# Mutating a minibinder against dynein axonemal light chain 1

Target, dynein axonemal light chain 1: MKKLKILYMSNNLVKDWTEFVKLADLLCLEDLVFVGNPLEEKHFAENNWIEEATKRVPKLKKLDGTPVIKEDEEEEN

Starting minibinder: QNRIYAFGEEFDSIDEAKNAIYRLKDEFDRLVDLYEKGISPSIIKRSITAAFYLMRSVYEIIYDQFGNDIGEPEIIYDAMKSTLEEILNQ

Structure prediction before any mutation:
Amino acid sequence: MKKLKILYMSNNLVKDWTEFVKLADLLCLEDLVFVGNPLEEKHFAENNWIEEATKRVPKLKKLDGTPVIKEDEEEEN
Amino acid sequence: QNRIYAFGEEFDSIDEAKNAIYRLKDEFDRLVDLYEKGISPSIIKRSITAAFYLMRSVYEIIYDQFGNDIGEPEIIYDAMKSTLEEILNQ
């Protein structure tokens, strides 16, 4: 079985999260390009694409050409 | 429209690595043609940018696996970078 690390699927027809969350099954996936899917366009317009996508596929290190930087937990000190 | 490219942590050969670069170059060139025709320019411009950075990730895998002296991928990488910079500088 191939261990996919990089996946390009720009300008496809994925419009909802039920299809997107299947990408979490690709255990080695780190670099995804998804620009131009209806799902991405909706959430890009809402200014939450990166946040919503990385919640569902937390192993991503890059999304649409941008390094994924996760917010630290709230610091008490 | 339905183009999907997937790559692992390594290539089976230098020829497979070069083919990956050629396929990404073809996709990049297709997006640039759409942009020049005025088709969905804001979306396509973001697509071109993302395709370049994904190609950069593939290029890094090739360098890690086969070393610096494969030449042709660097030439293709530099050409794509120059095209992207022209588009972004409008």

All structures and effects on binding here are a prediction model's presumably sensible guesses, and none has been measured.

## Round 1: E9D+G71S

E9D+G71S is predicted to be harmless, and the starting design remains the current lead. Binder loop residue E9 rests against target K5, while the shorter D9 only grazes K3 and K5. Loop position 71 has no stable target contact as either glycine or serine. Binder I43 also loses touch with target E41, at no evident cost.

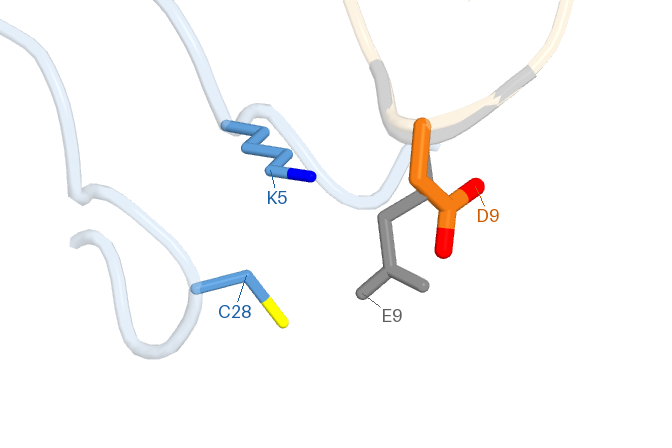
E9D beside target K5 and C28, with the old side chain in gray, the new one in orange and target residues in blue. Only one of the repeated predictions is pictured each time, with dashes for its possible hydrogen bonds; a bond that most other predictions lack is treated as absent in the text.

## Round 2: F7E+A50S

F7E+A50S is predicted to be very harmful and is dropped. In the current lead, F7 on strand 1 forms backbone hydrogen bonds with target K5 and I6 and lies against I6, while A50 on helix 2 meets target V33 and D64. The mutant cannot be placed reliably on the target. Both mutations put polar groups where nonpolar ones pack, which may explain the loss, but this round cannot separate them.

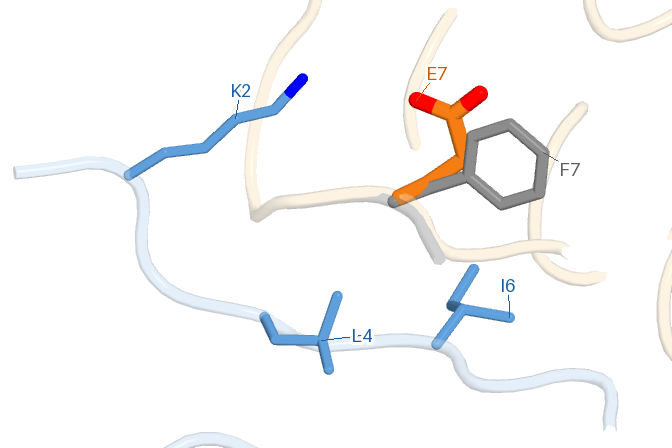
F7E with target K2, L4 and I6.

## Round 3: G8L+I43V

The prediction for G8L+I43V is harmless, with no gain, so the current lead stands. On binder strand 1, G8 only brushes target K3, L4 and K5, whereas leucine packs against K2, K3 and L4. On helix 2, V43 keeps the isoleucine's contact with target E41. The added packing brings no net benefit.

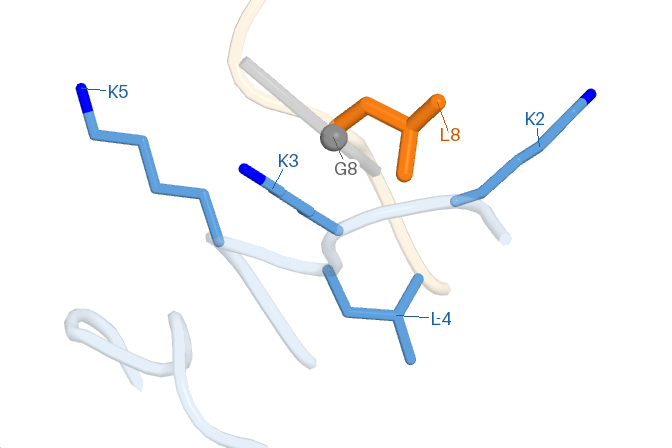
G8L with target K2, K3, L4 and K5.

## Round 4: E9L

E9L comes out as very harmful in the prediction and is discarded. Binder residue 9 leaves target K5 to pack and pair its backbone with I6. Binder F7 now meets target Y8, and binder I4 and E10 reach target N12 and K3, respectively. The backbone bonds from binder Y5 to target Y8 and from binder F7 to target K5 disappear, as does binder A6's contact with target L4. The strand appears to slip out of register, perhaps because leucine prefers the hydrophobic I6 to a lysine.

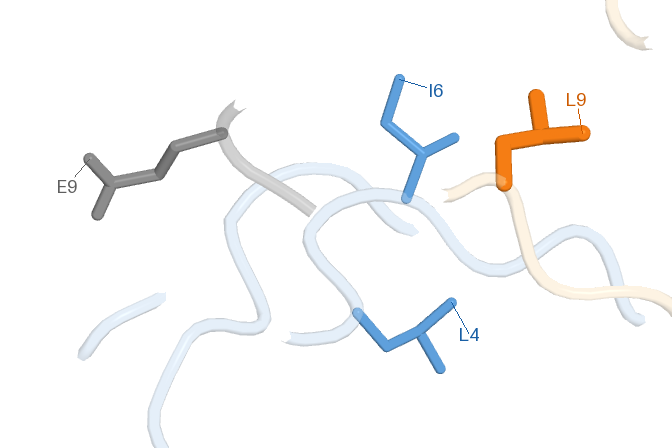
E9L with target L4 and I6, the old binder overlaid on the new pose.

## Round 5: G8E

G8E is predicted to be harmless and is not carried forward. The glutamate settles against target K3 and L4, which glycine hardly reaches. An acid might seem well suited to this lysine-rich stretch, but it forms no salt bridge.

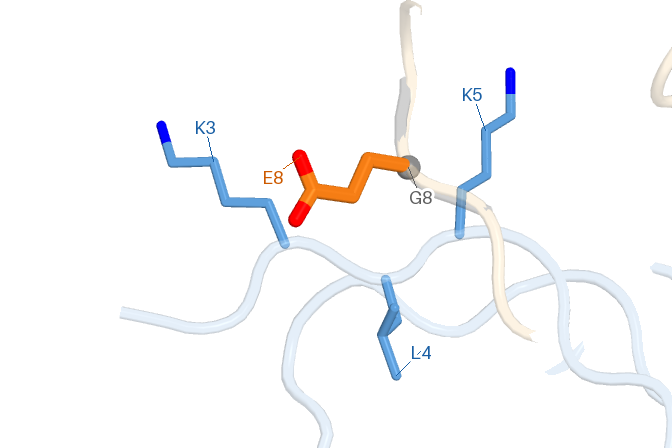
G8E with target K3, L4 and K5.

## Round 6: G8E+A50S

Together, G8E+A50S are predicted to be harmful, leaving the current lead in place. Binder E8 again meets target K3 and L4. Binder S50 keeps alanine's contacts with target V33 and D64 and adds a hydrogen bond to the D64 backbone. Since G8E alone is neutral, A50S is the likely cause. The new bond may not repay the cost of stripping water from a hydroxyl beside a valine.

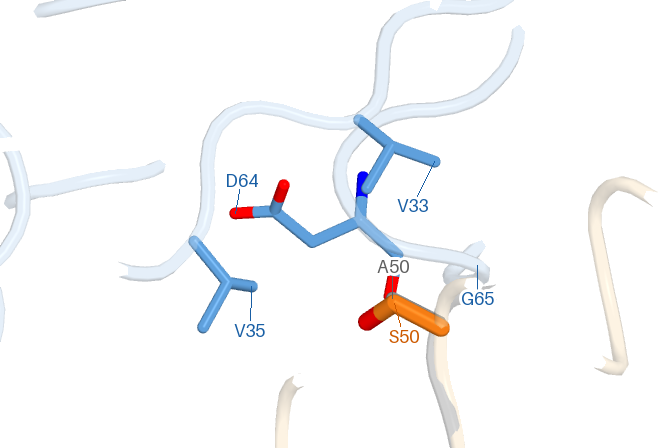
A50S with target V33, V35, D64 and G65.

## Round 7: F7Y

F7Y is harmless by prediction, and the current lead keeps its phenylalanine. Tyrosine preserves both the backbone bonds to target K5 and I6 and the packing against I6. The ring seems to matter more than the added hydroxyl.

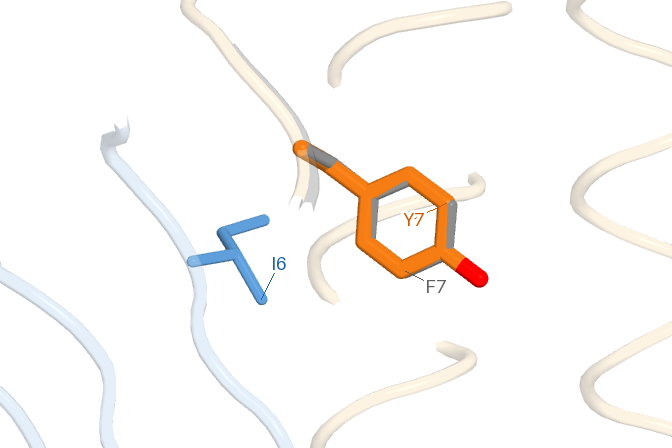
F7Y with target I6.

## Round 8: F7L+I61L

F7L+I61L is predicted to be harmful and is set aside. Binder L7 still pairs with the backbone of target K5 and I6 but no longer packs against I6. On helix 2, L61 touches I6 as isoleucine does. The lost aromatic contact is the more visible explanation, although neither mutation is tested alone.

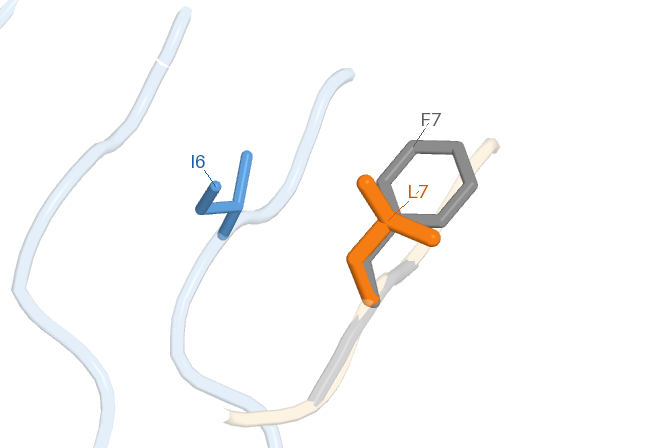
F7L with target I6.

## Round 9: N2M

N2M registers as harmless in the prediction and is not adopted. In the binder's N-terminal loop, asparagine skims target N12 and L13. Methionine lies more fully against N12, but a flexible side chain near the chain end probably adds little.

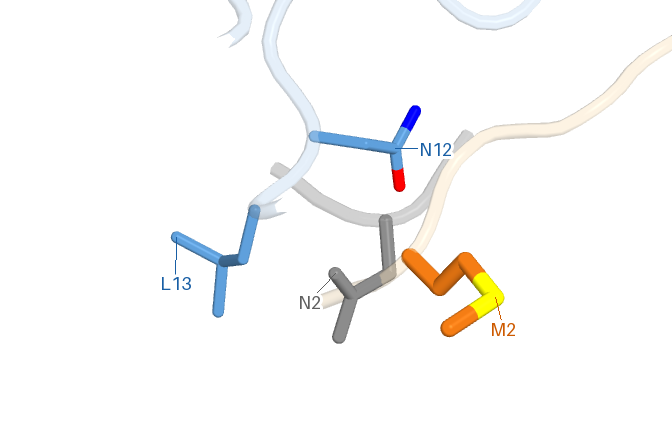
N2M with target N12 and L13.

## Round 10: I70V

I70V is predicted to be harmless, and the current lead is unchanged. Neither residue at this binder loop position holds a contact with the target, consistent with a lost methylene making little difference.

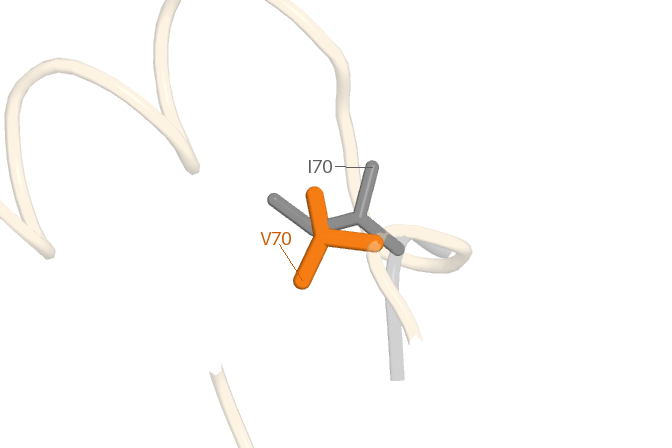
I70V, with no target residue near enough to draw.

## Round 11: G8N+S40R

G8N+S40R is predicted to be helpful, and the double mutant becomes the current lead. Binder N8 packs against target K3, which glycine only grazes. In a binder loop, S40 has no lasting partner, while the long, positive R40 forms a salt bridge with target E41. That bridge is a plausible source of the gain, since earlier side chains at position 8 add packing without evident benefit, but neither mutation is isolated.

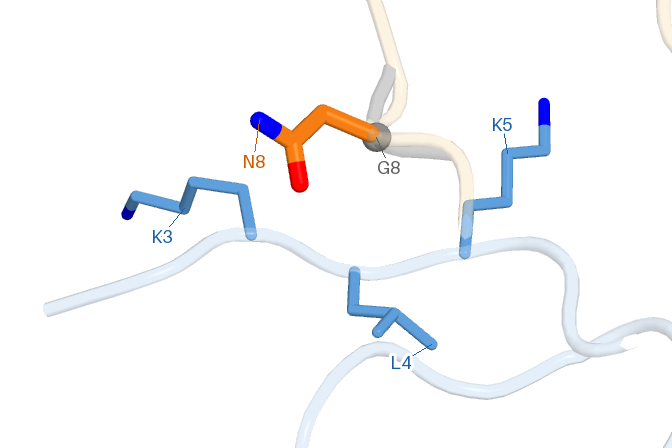
G8N with target K3, L4 and K5.

## Round 12: E9D

On this background, E9D is predicted to be helpful and joins the current lead. Before the change, binder E9 has a backbone hydrogen bond with target K3 and packs against K3 and K5. D9 keeps the bond and the K5 contact, so these contacts do not explain the gain. In round 1, alongside G71S, the same mutation is neutral and the K3 bond is absent. The shorter acid may fit better only once the backbone pairing extends this far.

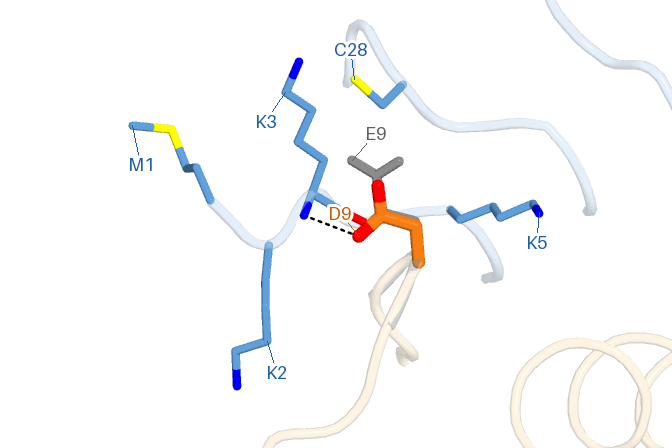
E9D with target M1, K2, K3, K5 and C28.

## Round 13: R3L+E27D

The prediction for R3L+E27D is very harmful, and both are dropped. Locally, little changes: binder loop residue 3 keeps its backbone bond to target N12, and D27 on helix 1 still packs and hydrogen bonds with target Y8. Farther away, binder D9 loses its hold on target K3 and K5, and binder D12 leaves target K2. Either mutation might shift the binder enough to loosen this loop.

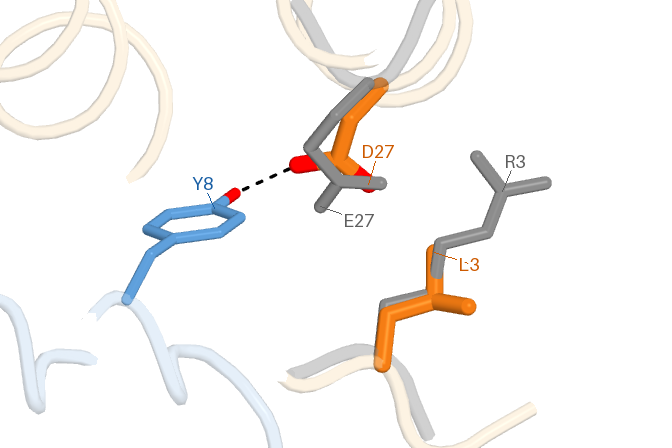
R3L and E27D with target Y8.

## Round 14: I43L+R46V

I43L+R46V, both on binder helix 2, is predicted to be harmful and is not kept. R46 lies across target V35 and F44 and forms a salt bridge with E40, whereas the short, uncharged valine scarcely reaches V35. Binder residue 43 moves from target E41 to G36, and binder S47 loses its hydrogen bond to target S10. Losing the arginine's reach and charge is the likeliest cause, though the pair leaves this uncertain.

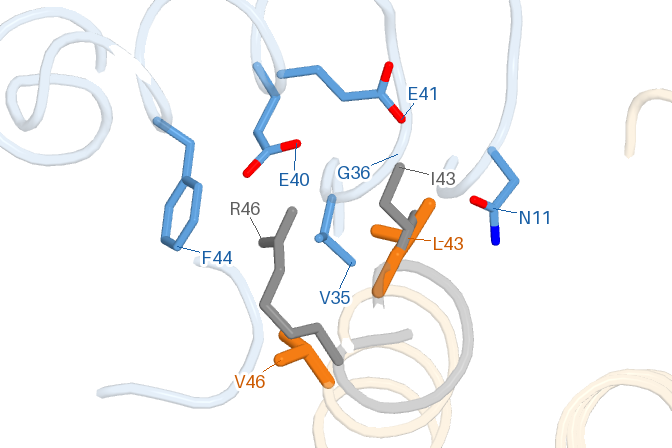
I43L and R46V with target N11, V35, G36, E40, E41 and F44.

## Round 15: F52Y+Y77A

F52Y+Y77A is predicted to be helpful, and both enter the current lead. Neither binder position, 52 on helix 2 or 77 on helix 3, holds a target contact before or after, so contacts offer no explanation. An effect on the binder's own helix packing is possible.

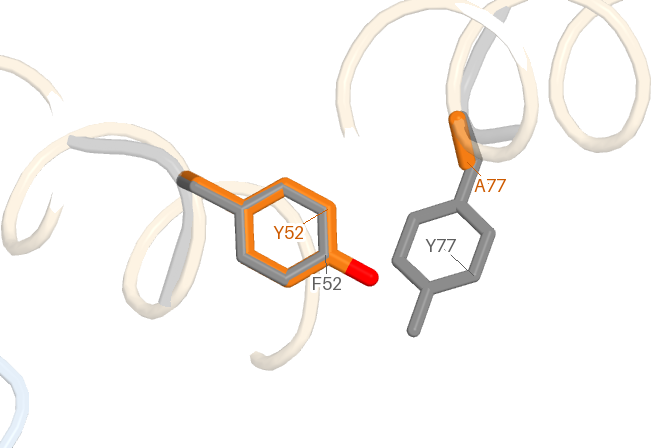
F52Y and Y77A, with no target residue close enough to show.

## Round 16: E36R

E36R is predicted to be harmless and is left out. This position on binder helix 1 has no stable target partner with either charge, which probably explains why the reversal is tolerated.

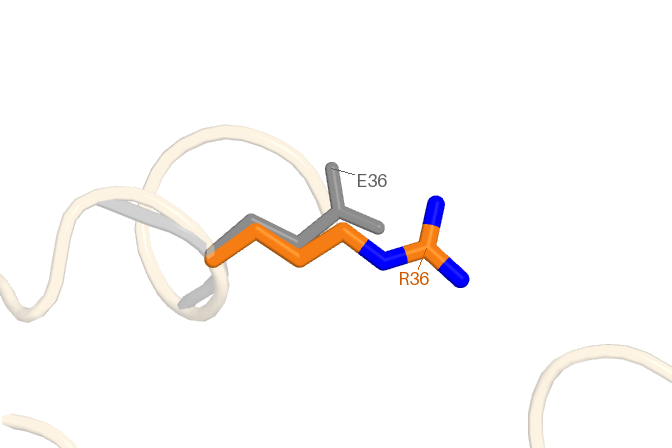
E36R, with no target residue within drawing range.

## Round 17: I75R

For I75R the prediction is harmless, and the current lead holds. Neither side chain on binder helix 3 engages the target consistently. Elsewhere, binder N2 gains a contact with target N12, which, as in round 9, brings no apparent advantage.

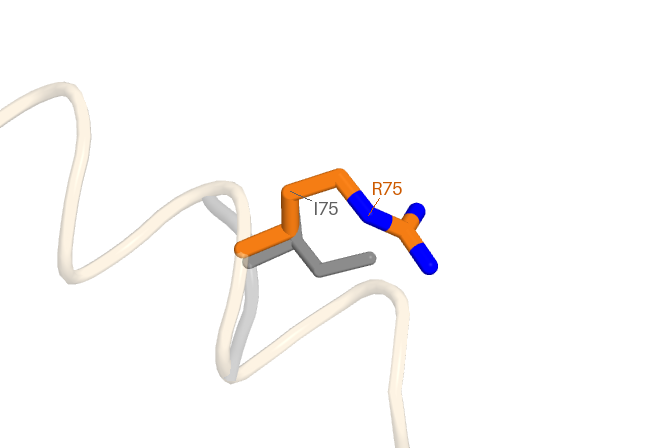
I75R, with no target residue near enough to appear.

## Round 18: I43L+D69E

I43L+D69E is predicted to be harmless and is not taken forward. Binder L43 keeps the contact with target E41 and adds G36, while loop position 69 has no regular partner as either acid. Leucine's acceptability here strengthens the inference that R46V causes the harm in round 14.

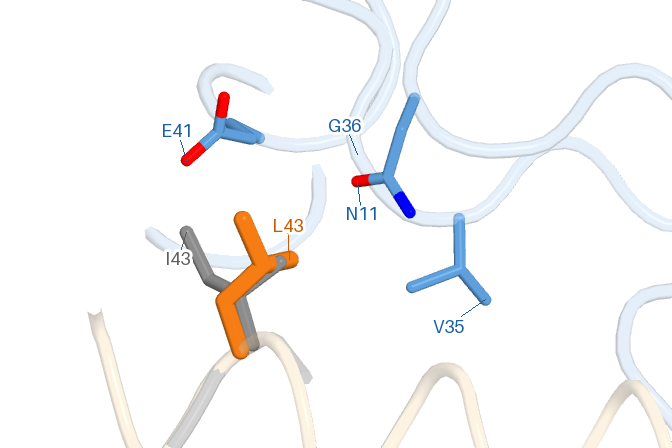
I43L with target N11, V35, G36 and E41.

## Final design: G8N+E9D+S40R+F52Y+Y77A

The best design overall is the current lead from round 15, predicted to be a large improvement on the start.

Final sequence: QNRIYAFNDEFDSIDEAKNAIYRLKDEFDRLVDLYEKGIRPSIIKRSITAAYYLMRSVYEIIYDQFGNDIGEPEIIADAMKSTLEEILNQ

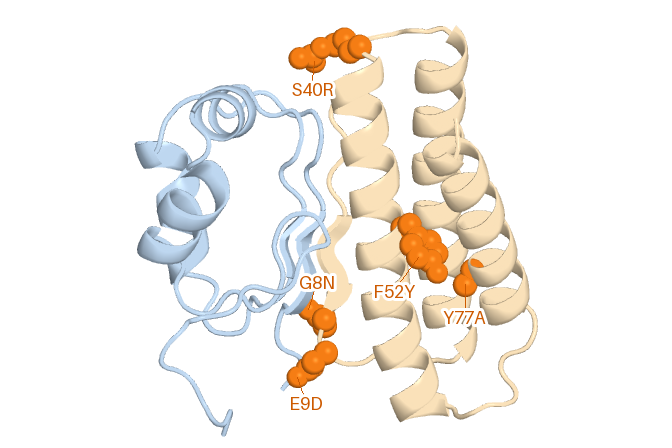
The whole final complex, with the target in pale blue, the binder in pale orange and side chains that differ from the start as orange spheres.

## What this target wants from a binder

The predictions favor a binder strand paired in register with the target backbone from K3 to Y8, through binder Y5, F7 and the adjoining D9. Position 7 does best with an aromatic ring against target I6, either phenylalanine or tyrosine. Position 8 accepts varied side chains. Position 9 favors an acid, with aspartate preferred once N8 and R40 are present. In the final model, binder N8 and D9 also hydrogen bond to the backbone of target L4 and K3, respectively, and binder D12 forms a salt bridge with target K2.

On helix 2, the favored design covers target I6 with hydrophobic L54, V58 and I61, and fits a small, nonpolar A50 against target V33 and D64. Polar contacts surround this patch: binder E27 to target Y8, binder S47 to target S10 and N11, and binder S57 to target D31 and K62. Of these, binder positions 47, 54, 57 and 58 are never mutated, so their roles rest on modelled contacts alone. Arginines at binder positions 40 and 46 complement target E41 and E40, respectively, with an aliphatic residue at binder position 43.

The predictions argue against leucine at binder position 9 and serine at 50. With less certainty, because the mutations come in pairs, they also disfavor removing the ring at 7, replacing R46 with a short nonpolar residue, and combining R3L with E27D.